Mutating a nanobody against a Spiroplasma MerR family regulator

The starting design is a nanobody that lays its CDR3 loop across a mostly helical surface of a MerR family transcriptional regulator from Spiroplasma. All structures and binding effects here are computed predictions, not measurements.

Target sequence: MEQKKLYVSEIAKKFDLSENSIRFYEKKGLIPHMQRDQNNYRFVYEKDIYWFDVVICLKKTGMSISDIKKYIELALKGDTTMRLRMEMIVKQKEVVKKEIDFLAKQLEFLDYKIGYYKDKIQKN

Starting nanobody: QVQLVESGGGSVQAGGSLRLSCVASGDIFRLQRMGWFRQAPGKEREGVAALRTATGRSYYADSVKGRFTVSLDNAKNTVYLQMNSLKPEDTALYYCAASLVFAMPSIKESNFDYWGQGTQVTVSA

Here is the predicted structure of the unmutated complex.
């Protein structure tokens, strides 16, 4: 069975990104399975899209481009780096937990202001 | 390749319930999300509900929150849509869909890779 190819425009649509963003990530070494066809157009095989899926997930957690690259380089070395990769994920989880706590405090302020205005509006 | 086959559509009076089923087969281990879209006559296809296959965390369009429940039976490779308190505006062709992508939380058509043929749901007043 032929492997399905996903070209840059298709990858961009799938992840709600611009094509320039895809090329940027490739330039930074974050799409290690990117290939070129006979006409030199960039693509990945569908079976390899999960590599970029992980990159986008990590980016959304706030992980820096350099750390994501380190993670991907470790992953390409195989199972011997699995513990190091897990430690990177645990560390990033704590960063996200702190952001959740910060946002919860900001939500408390907004609730206070909403209550303040509701009281003022009810009293004219 | 992944094949999706829906069933469970039909006609029901407003306020009634239906349960849709979608059986997935083929190379299903790579699926990250499964869910449901619908298309009413003259309208664009819209996302209804989806879940993450690894965790079961579910997502819903605002118009169906509290009335619809999406669930997954891993043993049967089947995703369900339980539709309660049905309204005439829920009338549509309902499609099962599956995605290879974990990163996108939204229920956007462009994020989904595999599609069923659709099953009709008709809700009369």
């Amino acid at each position: 069975m032929e492997q399905k190819k996903l070209y840059v425009s298709e990858i961009a649509k799938k992840f709600d990104l611009s094509e320039n963003s895809i090329r940027f990530y490739e330039k930074k070494g974050l799409i290690p399975h990117m290939q070129r066809d006979q006409n030199n157009y960039r693509f990945v095989y569908e079976k390899d899209i999960y590599w970029f899926d992980v990159v986008i997930c990590l980016k959304k957690t706030g992980m820096s481009i350099s750390d994501i690259k380190k993670y991907i380089e470790l992953a390409l070395k195989g199972d011997t780096t699995m513990r190091l990769r897990m430690e990177m994920i645990v560390k990033q989880k704590e960063v996200v937990k702190k952001e959740i706590d910060f946002l919860a405090k900001q939500l408390e302020f907004l609730d206070y202001k909403i209550g303040y205005y509701k009281d003022k509006i009810q009293k004219n | 390749q992944v094949q999706l086959v829906e069933s469970g559509g039909g006609s029901v009076q407003a306020g009634g319930s239906l349960r849709l089923s979608c059986v997935a087969s083929g190379d299903i281990f790579r699926l990250q999300r499964m869910g449901w879209f619908r298309q009413a006559p003259g309208k664009e296809r819209e996302g209804v509900a989806a879940l993450r296959t690894a965790t079961g965390r579910s997502y819903y369009a605002d118009s169906v929150k509290g009335r619809f429940t999406v669930s997954l039976d891993n043993a049967k490779n089947t995703v369900y849509l339980q539709m309660n308190s049905l309204k005439p505006e829920d009338t549509a062709l309902y499609y099962c869909a599956a995605s290879l992508v974990f990163a996108m939380p939204s229920i956007k058509e462009s994020n989904f890779d595999y599609w069923g043929q659709g099953t009709q749901v008709t809700v009369s007043a």

Residues are numbered sequentially along each chain, not by an antibody scheme. The nanobody's Leu100 through Met104 cover the target's Phe15, Ile49, Ile56 and Cys57, with backbone hydrogen bonds to target Asp53. Further along, Lys108 and Asp113 form salt bridges with target Asp16 and Lys14, while Asn111 and Tyr114 add hydrogen bonds. Each mutant is made from the best design so far, called the parent sequence.

1. Are Ala103Ser and Tyr114Phe together expected to increase the nanobody's affinity for the target? No; a decrease is expected. In CDR3, Ala103 rests against target Phe15 and Ile56, and Tyr114 hydrogen-bonds to target Glu46. The mutant puts a hydroxyl on the nonpolar patch and removes the one facing the acid, and it cannot be placed reliably. Either change could be responsible.

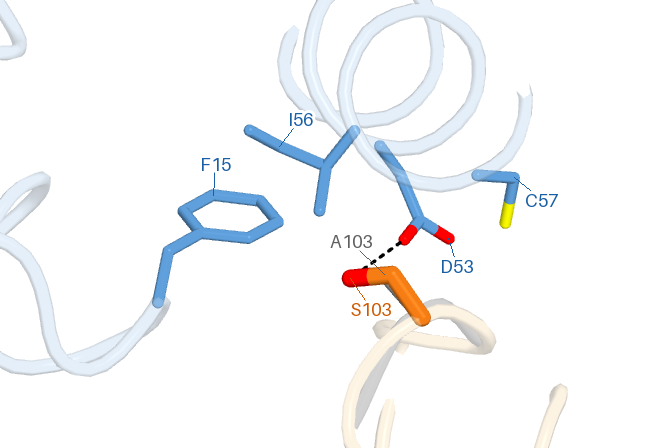
Ala103Ser beside target Phe15, Asp53, Ile56 and Cys57, with the old side chain gray, the new one orange and target residues blue. Here and below, any dashes link polar atoms that lie close in one sampled model; the text goes by what most predictions agree on, which may be fewer bonds.

2. Following Arg30Tyr and Asp113Ser, how does the nanobody compare with the parent sequence? It is predicted to bind far worse. Arg30, in CDR1, only grazes target Glu46 and Lys47. Asp113, in CDR3, pairs with target Lys14 but lies near the like-charged Glu46. Serine gives up the salt bridge along with the repulsion. No dependable binding position emerges, and the mutations' effects cannot be separated.

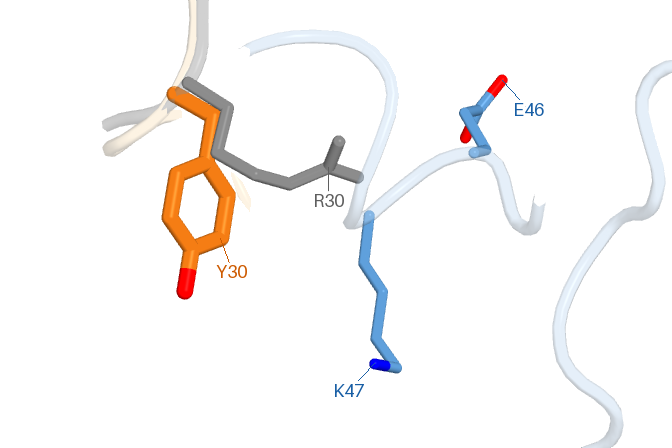
Arg30Tyr near target Glu46 and Lys47, with the mutant overlaid on the earlier design's pose.

3. Is binding preserved in the Arg30Thr mutant? No, predicted binding is greatly reduced. This mutation alone leaves the nanobody's placement uncertain, which arginine's marginal contacts do not explain. Its long, positive side chain may offer an attraction to target Glu46 that short, neutral threonine cannot.

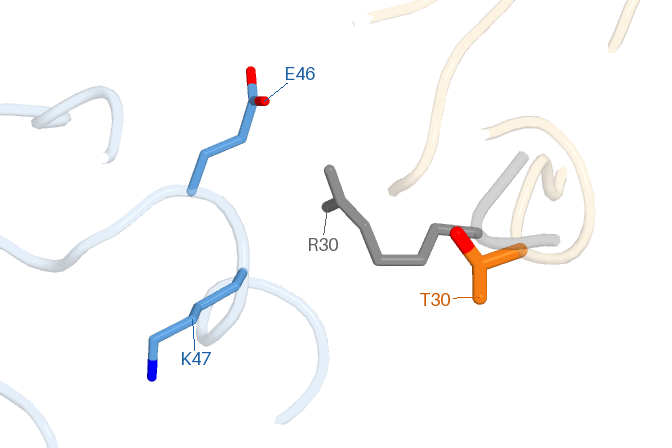
Arg30Thr near target Glu46 and Lys47, superimposed on the earlier design's pose.

4. Is the mutant with Ile28Thr and Pro105Phe a stronger binder than the parent sequence? Yes, it is predicted to be stronger. Neither position 28 in CDR1 nor 105 in CDR3 touches the target consistently, before or after. Yet Ala103 gains a backbone hydrogen bond to target Lys60, and Asn111 gains hydrogen bonds to target Asp16 and the Lys13 backbone. Removing proline's constraint may let CDR3 settle differently, though Thr28 could also contribute. Both mutations are carried forward.

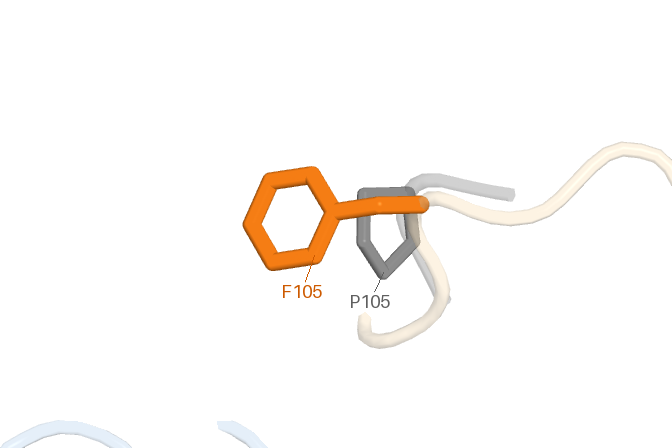
Pro105Phe, with no target residue near enough to be drawn.

5. Are Gln32Lys and Val101Ile expected to increase affinity? Yes, an increase is expected. In CDR3, isoleucine keeps valine's contacts with target Lys14 and Phe15, and its extra carbon extends the reach to Asp53. In CDR1, Lys32 only brushes target Asp53, as glutamine did, but brings a complementary charge. Fuller packing, electrostatic attraction or both may account for the gain. The pair joins the parent sequence.

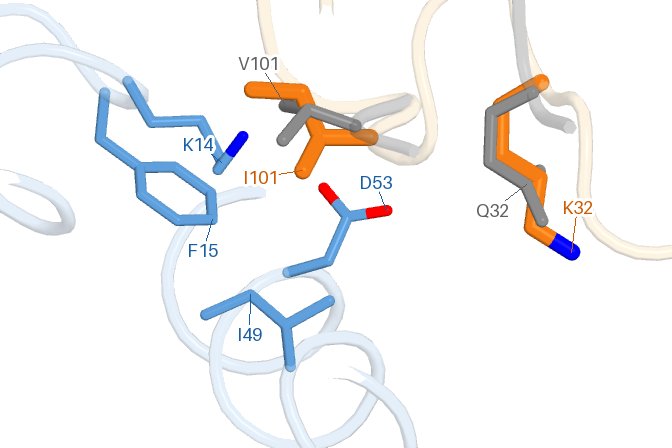
Val101Ile and Gln32Lys with target Lys14, Phe15, Ile49 and Asp53.

6. With Ala103Phe, how does binding compare with that of the parent sequence? It is predicted to be much worse. Phenylalanine retains the backbone hydrogen bond to target Asp53 and lies against Ile56, Cys57 and Lys60. However, it loses the contact with target Phe15 and the backbone bond to Lys60, while Asn111 loses its bond to target Asp16. The ring is probably too bulky for the loop to stay closely seated.

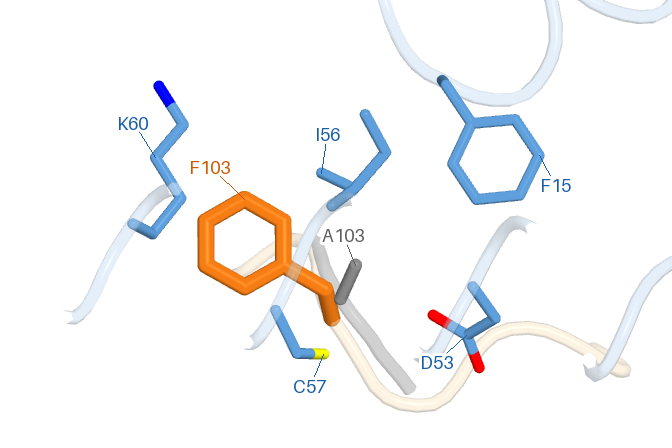
Ala103Phe among target Phe15, Asp53, Ile56, Cys57 and Lys60.

7. Is binding preserved with Leu100Tyr and Phe102Leu? No, it is predicted to fall sharply. In the parent's CDR3, Leu100 leans on target Glu46, while Phe102 covers target Cys57 and hydrogen-bonds through its backbone to Asp53. The mutant has no well-defined docking position. Tyrosine may crowd the first site, or leucine may cover the second less well than a flat ring.

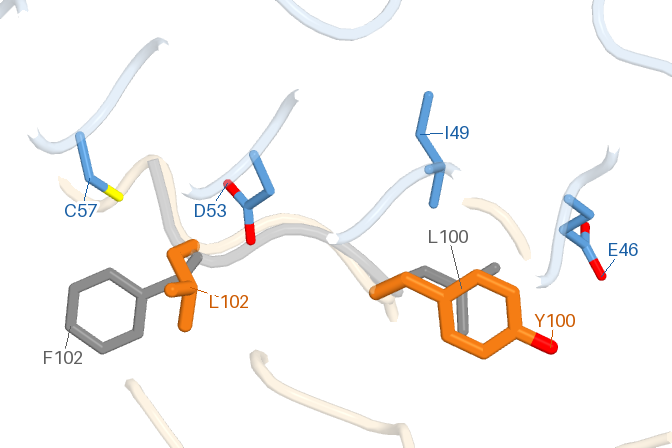
Phe102Leu and Leu100Tyr overlaid on the earlier design's pose, with target Glu46, Ile49, Asp53 and Cys57.

8. Does combining Ile101Val and Asn111Ile make a stronger binder? No, a far weaker one is predicted. Asn111, in CDR3, hydrogen-bonds to target Asp16 and the backbone of Lys13 and Lys14, which an isoleucine side chain cannot do. The modelled placement becomes unreliable. Earlier designs docked with Val101, so losing the amide is the likelier cause, although it is not tested alone.

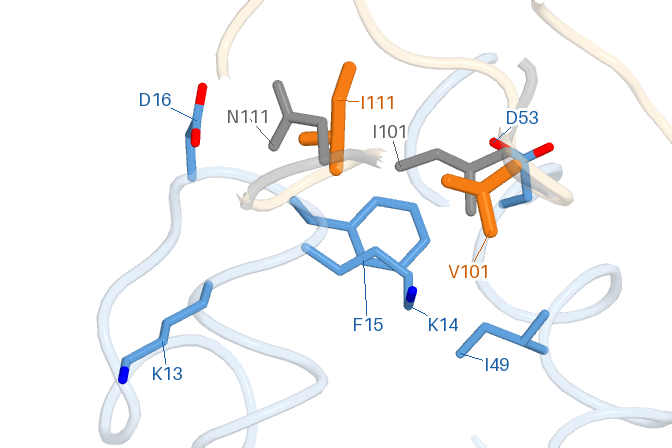
Ile101Val and Asn111Ile superimposed on the earlier design's pose, near target Lys13, Lys14, Phe15, Asp16 and Asp53.

9. Are Ile101Met and Ala103Asp expected to raise affinity? No; a large decrease is expected. Aspartate brings a negative charge to a site bordered by the target's nonpolar Phe15 and Ile56 and acidic Asp53. Methionine replaces a compact, branched side chain against target Lys14 and Phe15 with a flexible one. Either could explain why no convincing complex is modelled.

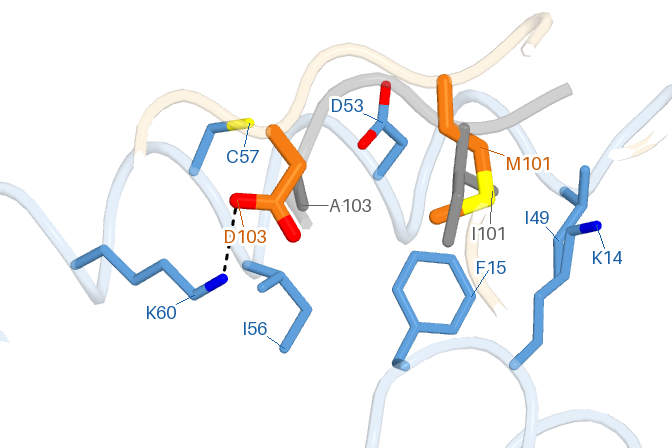
Ala103Asp and Ile101Met with target Lys14, Phe15, Asp53, Ile56 and Lys60.

10. Following Asp113Phe, how does the nanobody compare with the parent sequence? It is predicted to bind better. The salt bridge to target Lys14 disappears, but so does the repulsion from Glu46, and the ring lies against both residues. Covering their carbon-rich stems seems worth more than the charge pair. Leu100 also regains an earlier contact with target Ile49, and Phe112 forms a backbone hydrogen bond to target Lys14, though Ser110 loses touch with target Lys13. Phe113 is kept.

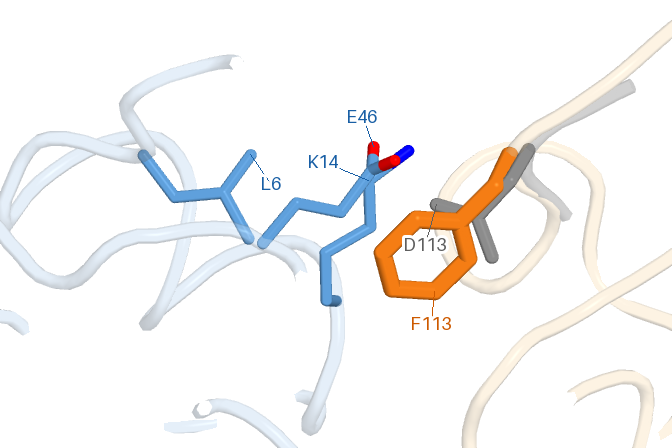
Asp113Phe beside target Leu6, Lys14 and Glu46.

11. Does binding survive Phe102Leu and Tyr114Asn? It is predicted to be greatly reduced. These CDR3 mutations remove the ring over target Cys57 and shorten the side chain that hydrogen-bonds to target Glu46. Asparagine can form hydrogen bonds but may not reach far enough. The mutant lacks a trustworthy pose, and a second setback involving Leu102 casts suspicion on it without isolating it.

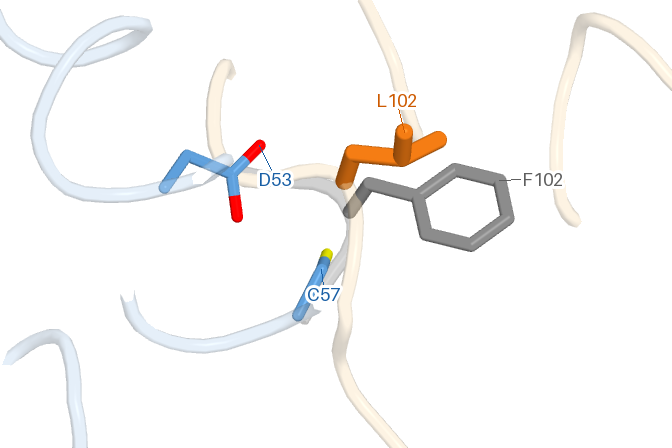
Phe102Leu near target Asp53 and Cys57, laid over the earlier design's pose.

12. Is the mutant with Ala103Val and Phe113Trp a stronger binder? No, it is predicted to be weaker. Val103 adds packing against target Cys57 and Lys60 but loses the backbone hydrogen bond to Lys60. Trp113 still touches target Lys14, reaches Leu6, and hydrogen-bonds to Glu46 instead of packing against it. Meanwhile, Ile101 loses contact with target Lys14. One or both larger side chains may shift the loop enough to outweigh the new contacts.

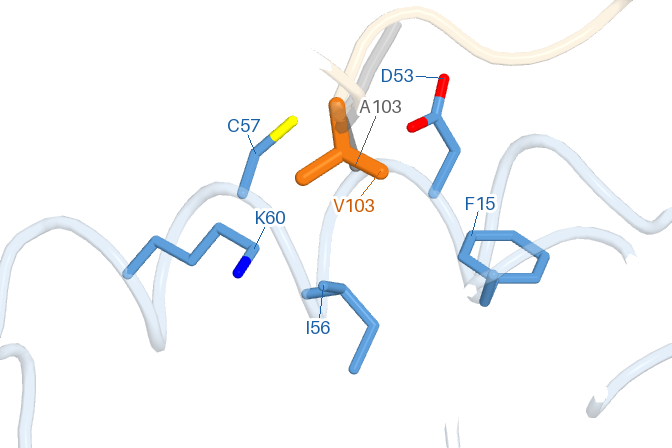
Ala103Val with target Phe15, Asp53, Ile56, Cys57 and Lys60.

13. Is Phe113Pro expected to increase affinity? No; a steep decrease is expected. Proline removes the aromatic ring spanning target Lys14 and Glu46, and the nanobody's position becomes doubtful. It also restricts the backbone beside Phe112 and Tyr114, so it may disturb their hydrogen bonds to the target.

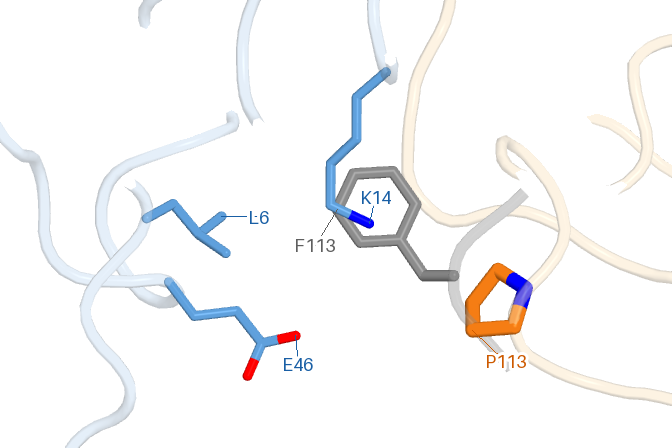
Phe113Pro near target Leu6, Lys14 and Glu46.

14. After Arg30Gly and Phe102Ile, how does binding compare with that of the parent sequence? It is predicted to be far worse. In this parent, Arg30 lies along target Lys47 and hydrogen-bonds to its backbone, while Phe102 engages target Asp53 and Cys57. Neither replacement keeps steady contact. Ala103 also loses its bond to target Lys60, and Asn111 its bonds to target Lys13 and Asp16. The loosening appears to spread along CDR3, and either mutation could start it.

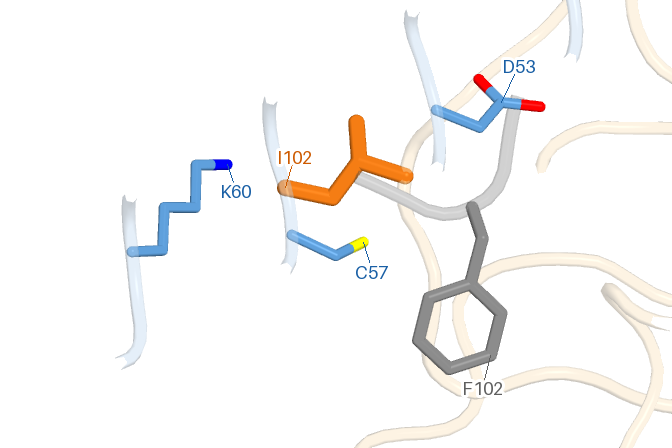
Phe102Ile with target Asp53, Cys57 and Lys60.

15. Is binding preserved in the Leu100Ile mutant? No, a large loss is predicted. Leu100 fits against target Glu46 and Ile49. Isoleucine has the same size and similar hydrophobicity but branches closer to the backbone, and the mutant cannot be docked with confidence. Side-chain shape therefore seems to matter here.

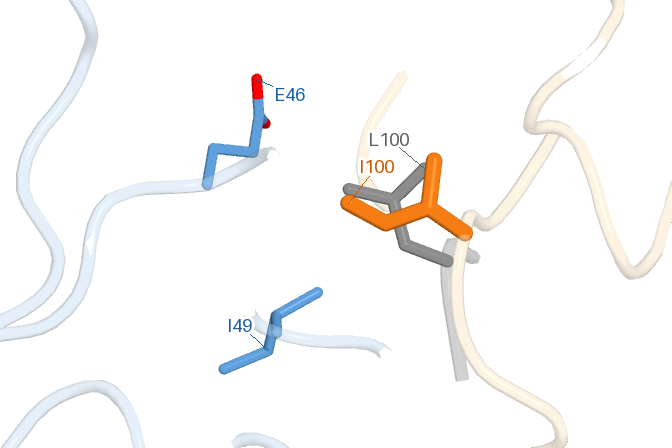
Leu100Ile beside target Glu46 and Ile49.

16. Do Leu100Met and Phe113Val give a stronger binder? No, it is predicted to be much weaker. Methionine lacks the forked tip that leucine sets against target Ile49, and valine offers less surface than phenylalanine to target Lys14. Both positions also border target Glu46. The binding position is left unresolved, suggesting that nonpolar character alone is insufficient at one or both sites.

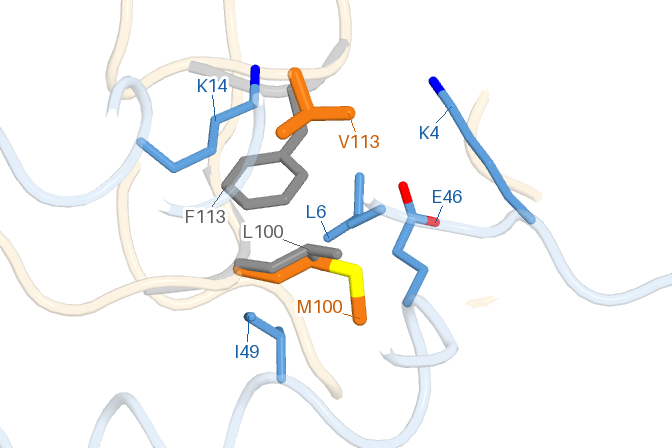
Leu100Met and Phe113Val overlaid on the earlier design's pose, with target Leu6, Lys14, Glu46 and Ile49.

The best design overall is mutant 10, carrying Ile28Thr, Gln32Lys, Val101Ile, Pro105Phe and Asp113Phe. It is predicted to bind far better than the starting design, with a confidently modelled interface.

Final nanobody: QVQLVESGGGSVQAGGSLRLSCVASGDTFRLKRMGWFRQAPGKEREGVAALRTATGRSYYADSVKGRFTVSLDNAKNTVYLQMNSLKPEDTALYYCAASLIFAMFSIKESNFFYWGQGTQVTVSA

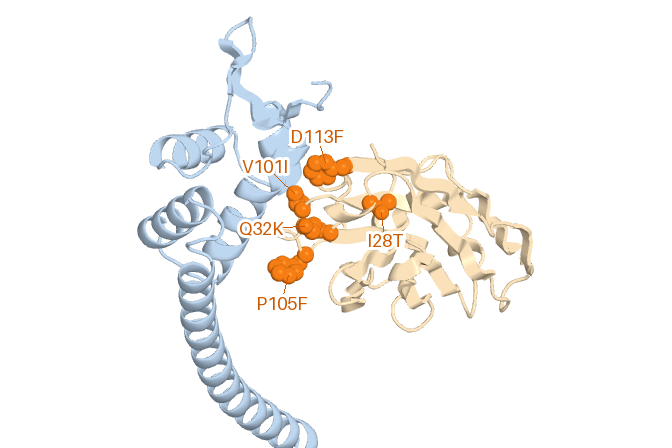
The final complex, with the target pale blue, the nanobody pale orange and side chains that differ from the start as orange spheres.

For this target, the predictions favor a closely fitted, nonpolar CDR3 segment: leucine at 100 against target Glu46 and Ile49, isoleucine at 101 and methionine at 104 against target Phe15, phenylalanine at 102 over target Cys57, and a small alanine at 103 that lets the backbone bond to target Asp53 and Lys60. At 113, they prefer phenylalanine across target Lys14 and Glu46 to an acid caught between opposite charges.

Around this core, the favored design keeps polar side chains with suitable reach: Arg30 for target Lys47, Lys108 for Asp16, Asn111 for the Lys13 to Asp16 stretch, and Tyr114 for Glu46. The predictions argue most directly against a bulky ring at 103, proline at 113, isoleucine at 100 and threonine at 30. Less firmly, because the evidence comes from paired mutations, they discourage polar residues at 103, removing the ring at 102, and giving up the hydrogen bonds at 111 and 114.